# Questions at the Interface: a Nanobody Against Circovirus Truncated ORF1

Target, truncated ORF1 from Circovirus: MPSKKSGRSGPQPHKRWVFTLNNPSEDERKKIRELPISLFDYFIVGEEGNEEGRTPHLQGFANFVKKQTFNKVKWYFGARCHIEKAKGTDQQNKEYCSKEGNLLIECGAPYYSFRV

Binder, the starting nanobody: QVQLQESGGGLVMTGGSLRLSCAVSGRTSSIALMAWFRQAPGKEREFVSGMHTFLDLTYSADSVKDRFTISRDKTKNTVYLQMNSLKPEDTAVYYCAAGRSGFFSQIPEEDEYDYWGQGTQVTVSS

Nobody has made or tested any binder described here; the structures and the effects on binding are all computed predictions. Residues are numbered sequentially along each chain as shown.

## CDR2 and CDR3, from Q92 to R54

Q: Begin in the binder's CDR2 loop, where D56 hydrogen-bonds to the target's Q92. Swap the acid for a small alcohol: does D56S improve binding, or is it a liability?

A: Neither; the mutation is predicted to be neutral, and the baseline stays as it is. S56 makes only slight contact with the target's Q92. The likely reading is that this one polar contact, near the edge of what a shorter side chain can reach, contributes little on balance.

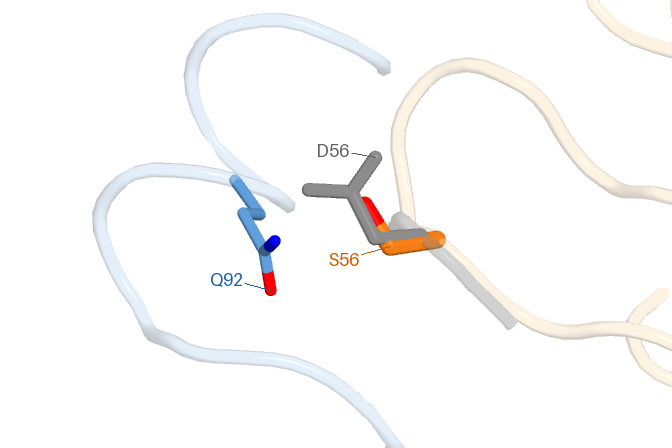
D56S, with the old side chain in gray, the new one in orange and the target's Q92 in blue. Throughout, dashed lines are the polar contacts of just the one model drawn; some don't hold up in repeat predictions, and the text doesn't count them.

Q: Now the CDR3 loop. The binder's R100 lies against the target's R54, one positive charge near another, while its backbone hydrogen-bonds to the target's K99. In which direction does R100Y push binding?

A: Upward, the prediction says, so R100Y joins the baseline. Y100 still packs against the target's R54, and the binder's S30 now packs on the target's E100, although the backbone bond to K99 is absent from this model. A plausible reason is charge: tyrosine keeps a large surface against R54 without bringing a second positive charge to it.

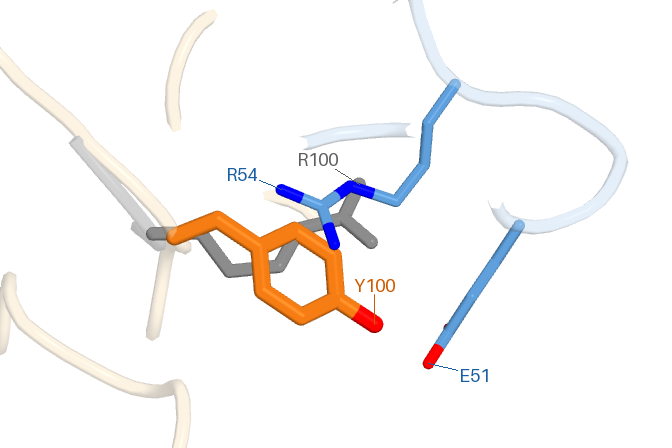
R100Y beside the target's E51 and R54.

Q: If the target's R54 is positive, why not offer it an acid? This design combines Y100E with F103W, also in CDR3. Y100 packs on the target's R54, and F103 packs on the target's H82 and E84. Will the pair let the binder engage the target more strongly?

A: No, less strongly, by prediction, and the baseline holds. E100 does form a salt bridge with the target's R54, and its backbone bonds to K99, but it also sits close to the target's own E100, another negative charge. W103 packs only on H82. Repulsion between the two acids may offset the salt bridge, but with two mutations made together, neither can be assigned the loss.

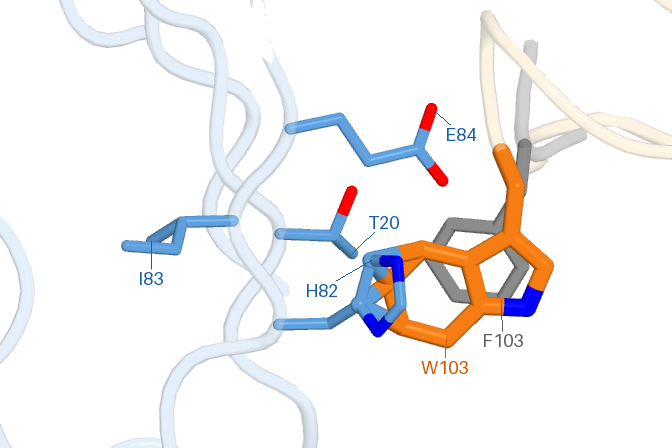
F103W, the CDR3 change near the target's T20, H82, I83 and E84.

Q: Next door in CDR3, the binder's F104 packs on the target's V18, K87 and Y96, and its backbone bonds to E84. What does F104L do to the strength of the complex?

A: Nothing notable is predicted, and F104 stays in the baseline. L104 still packs on the target's V18 and K87 and loses Y96; its backbone keeps the bond to E84 and adds one to K87. Leucine is also hydrophobic, which probably explains why the exchange costs so little.

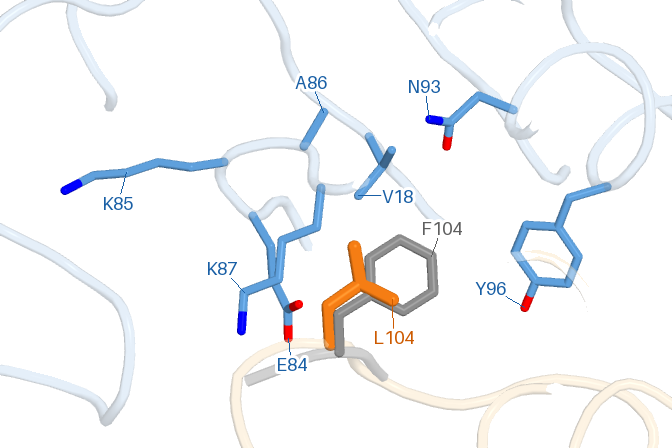
F104L among the target's V18, E84, K85, A86, K87, N93 and Y96.

Q: Return to position 100, where the baseline's Y100 packs on the target's R54. Leucine is hydrophobic too. Choose one label for Y100L: beneficial, detrimental, or neutral.

A: Detrimental, and by a large predicted margin; Y100 stays. The puzzle is that L100 still packs on the target's R54 and even gains a backbone bond to K99, while the binder's S30 loses its packing on E100. The contact list alone does not account for so large a drop. One inference is that R54 favors an aromatic, partly polar surface, which leucine lacks.

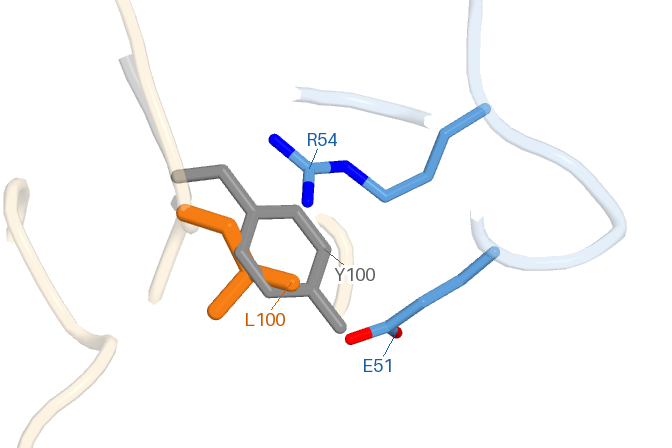
Y100L near the target's E51 and R54.

## The CDR3 turn, around Y96 and H57

Q: The binder's G102 has no side chain and makes only light contact with the target's Y96. There seems to be an aromatic partner waiting. Does G102F improve binding, or is it a liability?

A: It's a liability in the prediction, so glycine remains. F102 does pack on the target's Y96, and its backbone bonds there as well. Yet the binder's H52 and F104 both lose their packing on that same Y96. The new ring's bulk probably displaces neighbors that were already using the surface.

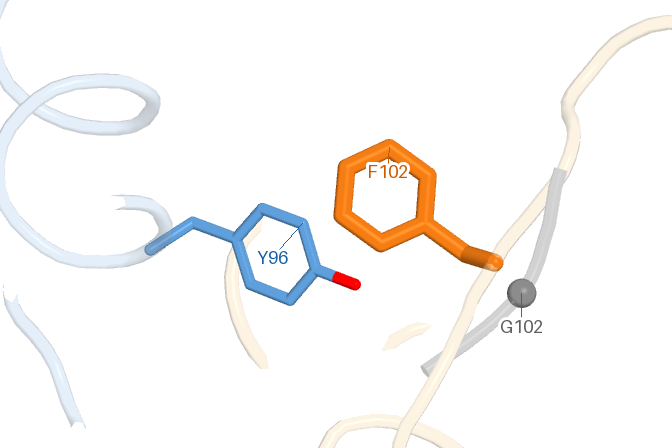
G102F against the target's Y96.

Q: Consider a basic residue at position 100 again, this time with a neighbor changed: G99A plus Y100R, both in CDR3. G99 has no steady contact with the target, and Y100 packs on the target's R54. In which direction does the pair push binding?

A: Downward, as modelled, and the baseline is unchanged. R100 gains a salt bridge with the target's E51 and a backbone bond to K99, but it again places positive charge near R54. Meanwhile the binder's R27 loses its own salt bridge with E51, so one arginine seems to replace another there. A99 still touches nothing steadily, and its share of the loss cannot be separated.

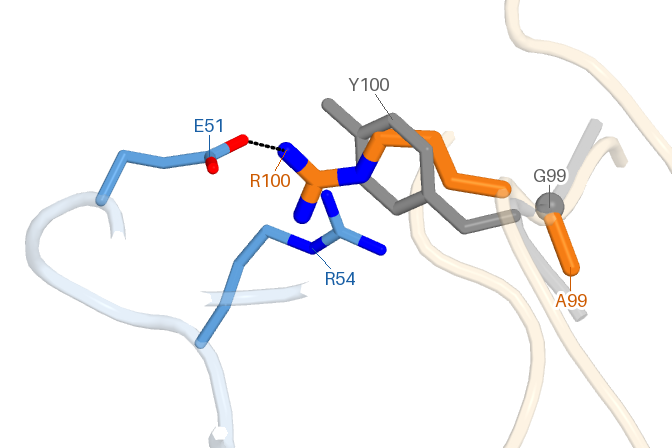
G99A and Y100R, with the target's E51 and R54.

Q: Between those positions sits the binder's S101, lightly touching the target's E48, H57, Q59, Y96 and K99. Will S101V let the binder engage the target more strongly?

A: No, less strongly, according to the prediction; serine stays. V101 packs on the target's H57, while the binder's F104 loses Y96. That second loss also appeared with F104L, which was neutral, so it is unlikely to be the whole story. More probably, a purely hydrophobic side chain suits these largely polar neighbors poorly.

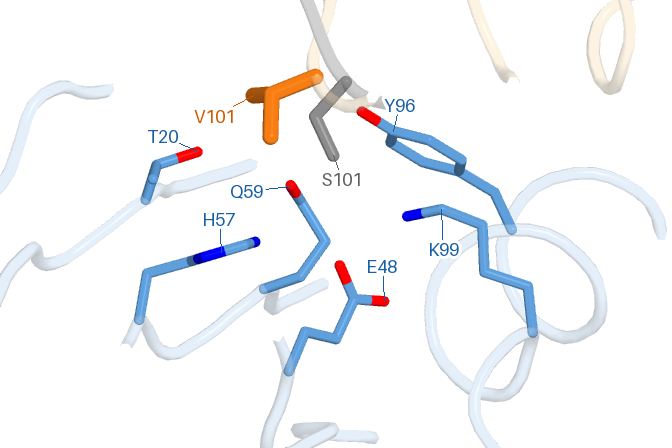
S101V near the target's T20, E48, H57, Q59, Y96 and K99.

## CDR2 and CDR3 across the strands and helix

Q: F54, in the binder's CDR2, packs on the target's E95, Y96 and K99. F103, in CDR3, packs on H82 and E84. What does the pair F54Y and F103W do to the strength of the complex?

A: It strengthens it, by prediction, and both mutations enter the baseline. Y54 packs on the same three target residues as before. W103 now spreads over the target's V18, F19, T20, H82 and E84, while S30 loses E100. Tryptophan's larger aromatic surface is a reasonable explanation, but the two changes arrive together, so neither can claim the gain.

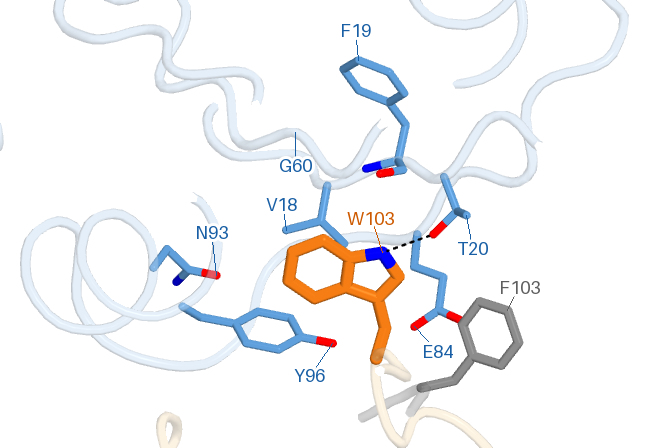
F103W among the target's V18, F19, T20, G60, E84, N93 and Y96.

Q: Further along CDR3, the binder's Q106 has no steady contact with the target. Choose one label for Q106L: beneficial, detrimental, or neutral.

A: Detrimental, the prediction says, so Q106 is kept. L106 has no steady contact either. The contacts do not explain the loss, and it is better to leave it unexplained than to invent a partner.

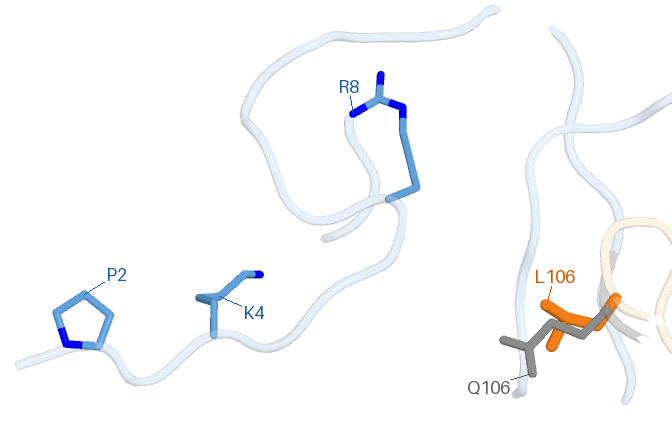
Q106L, with the target's P2, K4 and R8 nearby.

Q: Two earlier positions now change together: Y100L and G102N. In the baseline, Y100 packs on the target's R54 and bonds to K99 through its backbone, while G102's backbone bonds to Y96. Does this combination improve binding, or is it a liability?

A: It's a liability, with a large predicted loss, and the baseline stands. The model does not settle on a trustworthy placement for the binder, so no new contacts can be read from it. Y100L alone already brought a large loss, which makes it a likely contributor; what G102N adds is unknown.

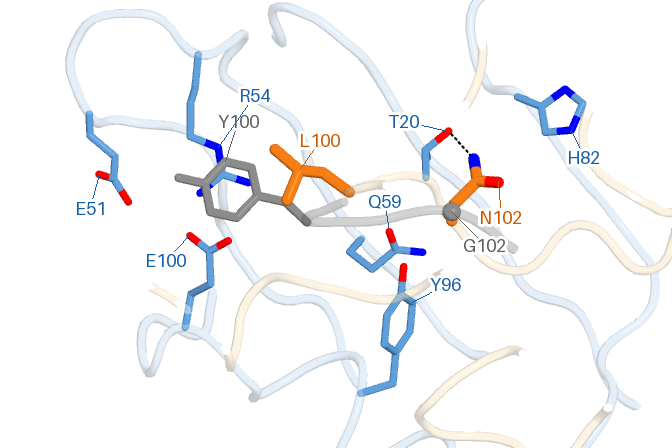
Y100L and G102N, with the target's T20, E51, R54, Q59, H82, Y96 and E100.

## The edge of CDR2 and the CDR1 loop

Q: At the far end of CDR2, the binder's Y59 makes no steady contact with the target. In which direction does Y59D push binding?

A: Upward, and by a large predicted margin; D59 joins the baseline. Yet D59 has no steady target contact, and the binder's S101 even loses a hydrogen bond to the target's E48. Nothing in the contacts explains the gain. The lesson is that a position can matter to a prediction without visibly touching the partner.

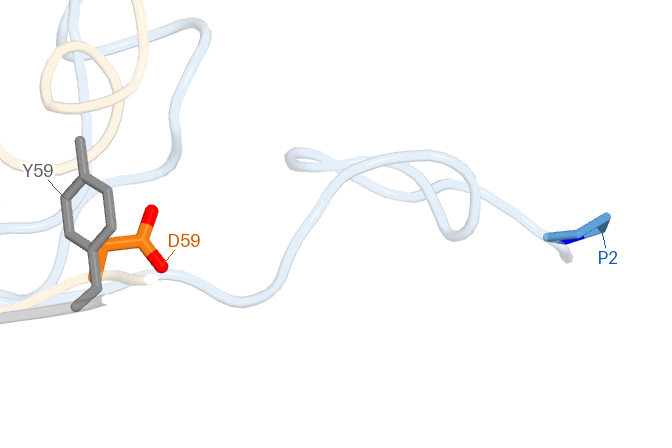
Y59D, with the target's P2 nearby.

Q: In CDR1, the backbone of the binder's S30 hydrogen-bonds to the target's K99. Acids lie nearby on the target, so will S30R let the binder engage it more strongly?

A: No, much less strongly, by prediction, and S30 stays. R30 gains a salt bridge with the target's E51 and packs on E100, but it also sits near the positive R54. The binder's W103 loses both its packing on F19 and its side-chain hydrogen bond to F19's backbone. Since R27 already pairs with E51 in the baseline, a second arginine probably adds little there while crowding R54 with charge.

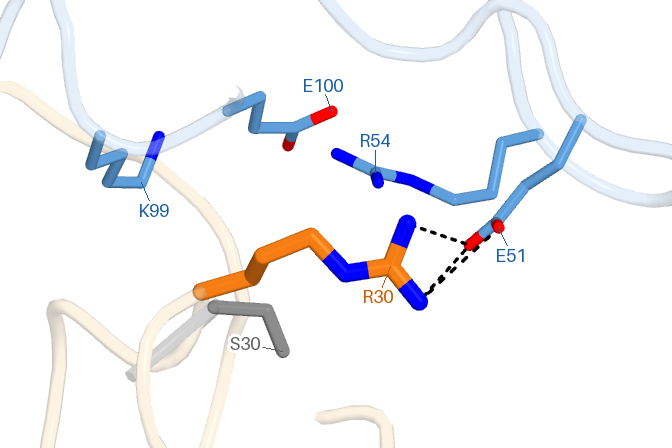
S30R near the target's E51, R54, K99 and E100.

Q: Could an acid nearby balance that arginine? This design joins S30R to Y100E. S30's backbone bonds to the target's K99; Y100 packs on R54 and also bonds to K99 through its backbone. What does the pair do to the strength of the complex?

A: It weakens it, in the prediction, though by less than S30R alone, and the baseline is kept. R30 pairs with the target's E51, and E100 of the binder pairs with R54, but the latter again lies near the target's own E100. W103 loses its bond to F19's backbone and its packing on C97. The added acid may offset some of the arginine's charge problem, but not enough to match the baseline.

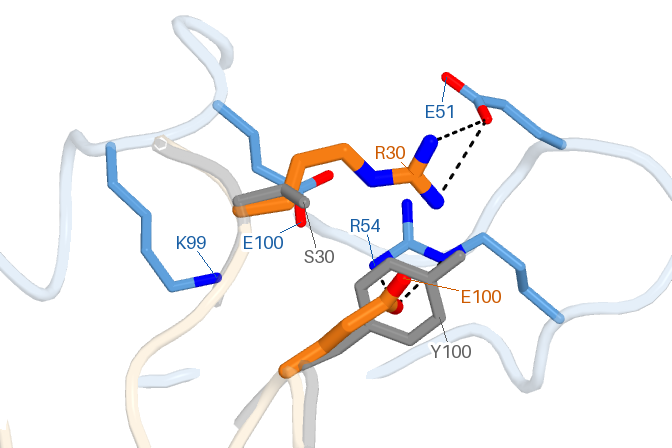
S30R and Y100E, with the target's E51, R54, K99 and E100.

Q: Finally, D59Y reverses an earlier change in CDR2, and E109Q removes an acid from CDR3. Neither D59 nor E109 has steady contact with the target. Choose one label for the pair: beneficial, detrimental, or neutral.

A: Detrimental, again by a large predicted margin, so D59 and E109 both stay. Y59 and Q109 touch nothing steadily. S101 gains hydrogen bonds to the target's E48 and K99, while S30 loses its backbone bond to K99 and W103 its bond to F19's backbone. Losing D59 is a likely cause, given the earlier gain from Y59D; the part played by E109Q remains unknown.

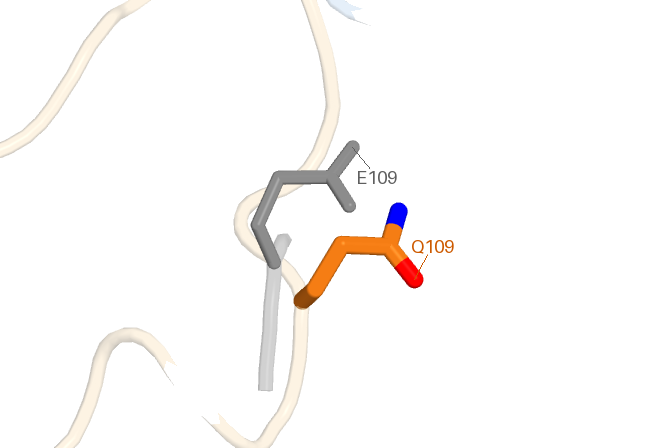
E109Q, where no target residue is close enough to be drawn.

## What this target wants from a binder

The best design overall carries R100Y, F54Y, F103W and Y59D, and is predicted to bind far better than the start: QVQLQESGGGLVMTGGSLRLSCAVSGRTSSIALMAWFRQAPGKEREFVSGMHTYLDLTDSADSVKDRFTISRDKTKNTVYLQMNSLKPEDTAVYYCAAGYSGWFSQIPEEDEYDYWGQGTQVTVSS

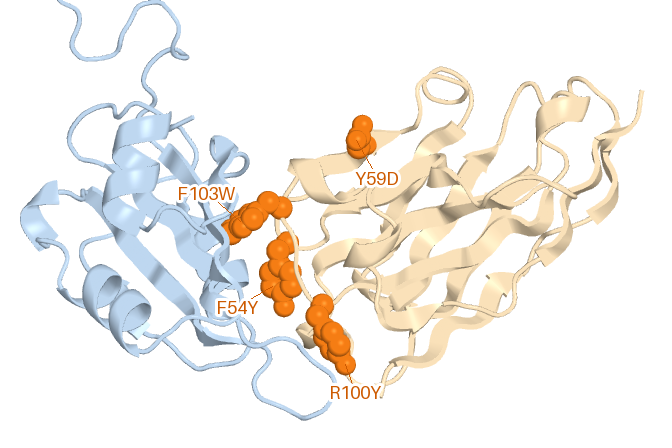
The whole final complex, with the target in pale blue, the binder in pale orange and the side chains that differ from the start as orange spheres.

The predictions favor an aromatic, uncharged residue at binder position 100, against the target's R54. Tyrosine does better there than arginine or leucine, and the designs with glutamate also fall short, though always with another mutation present. At position 103, a broad aromatic side chain can cover the target's V18, F19 and Y96; tryptophan appears in one gain and one loss, each time with a partner, so its own value is uncertain. An aromatic at 54 suits E95, Y96 and K99, with no verdict between phenylalanine and tyrosine.

Position 104 needs a hydrophobic side chain, and leucine serves about as well as phenylalanine. Position 102 favors glycine, leaving the target's Y96 free for the binder's neighboring residues, and 101 favors small, polar serine. Position 56 tolerates either aspartate or serine.

The predictions advise against extra positive charge near R54: keep serine at 30 and let R27 pair with E51. They also favor aspartate at 59 and glutamine at 106, for reasons the contacts do not reveal. Whether any of this holds for real molecules is still unknown.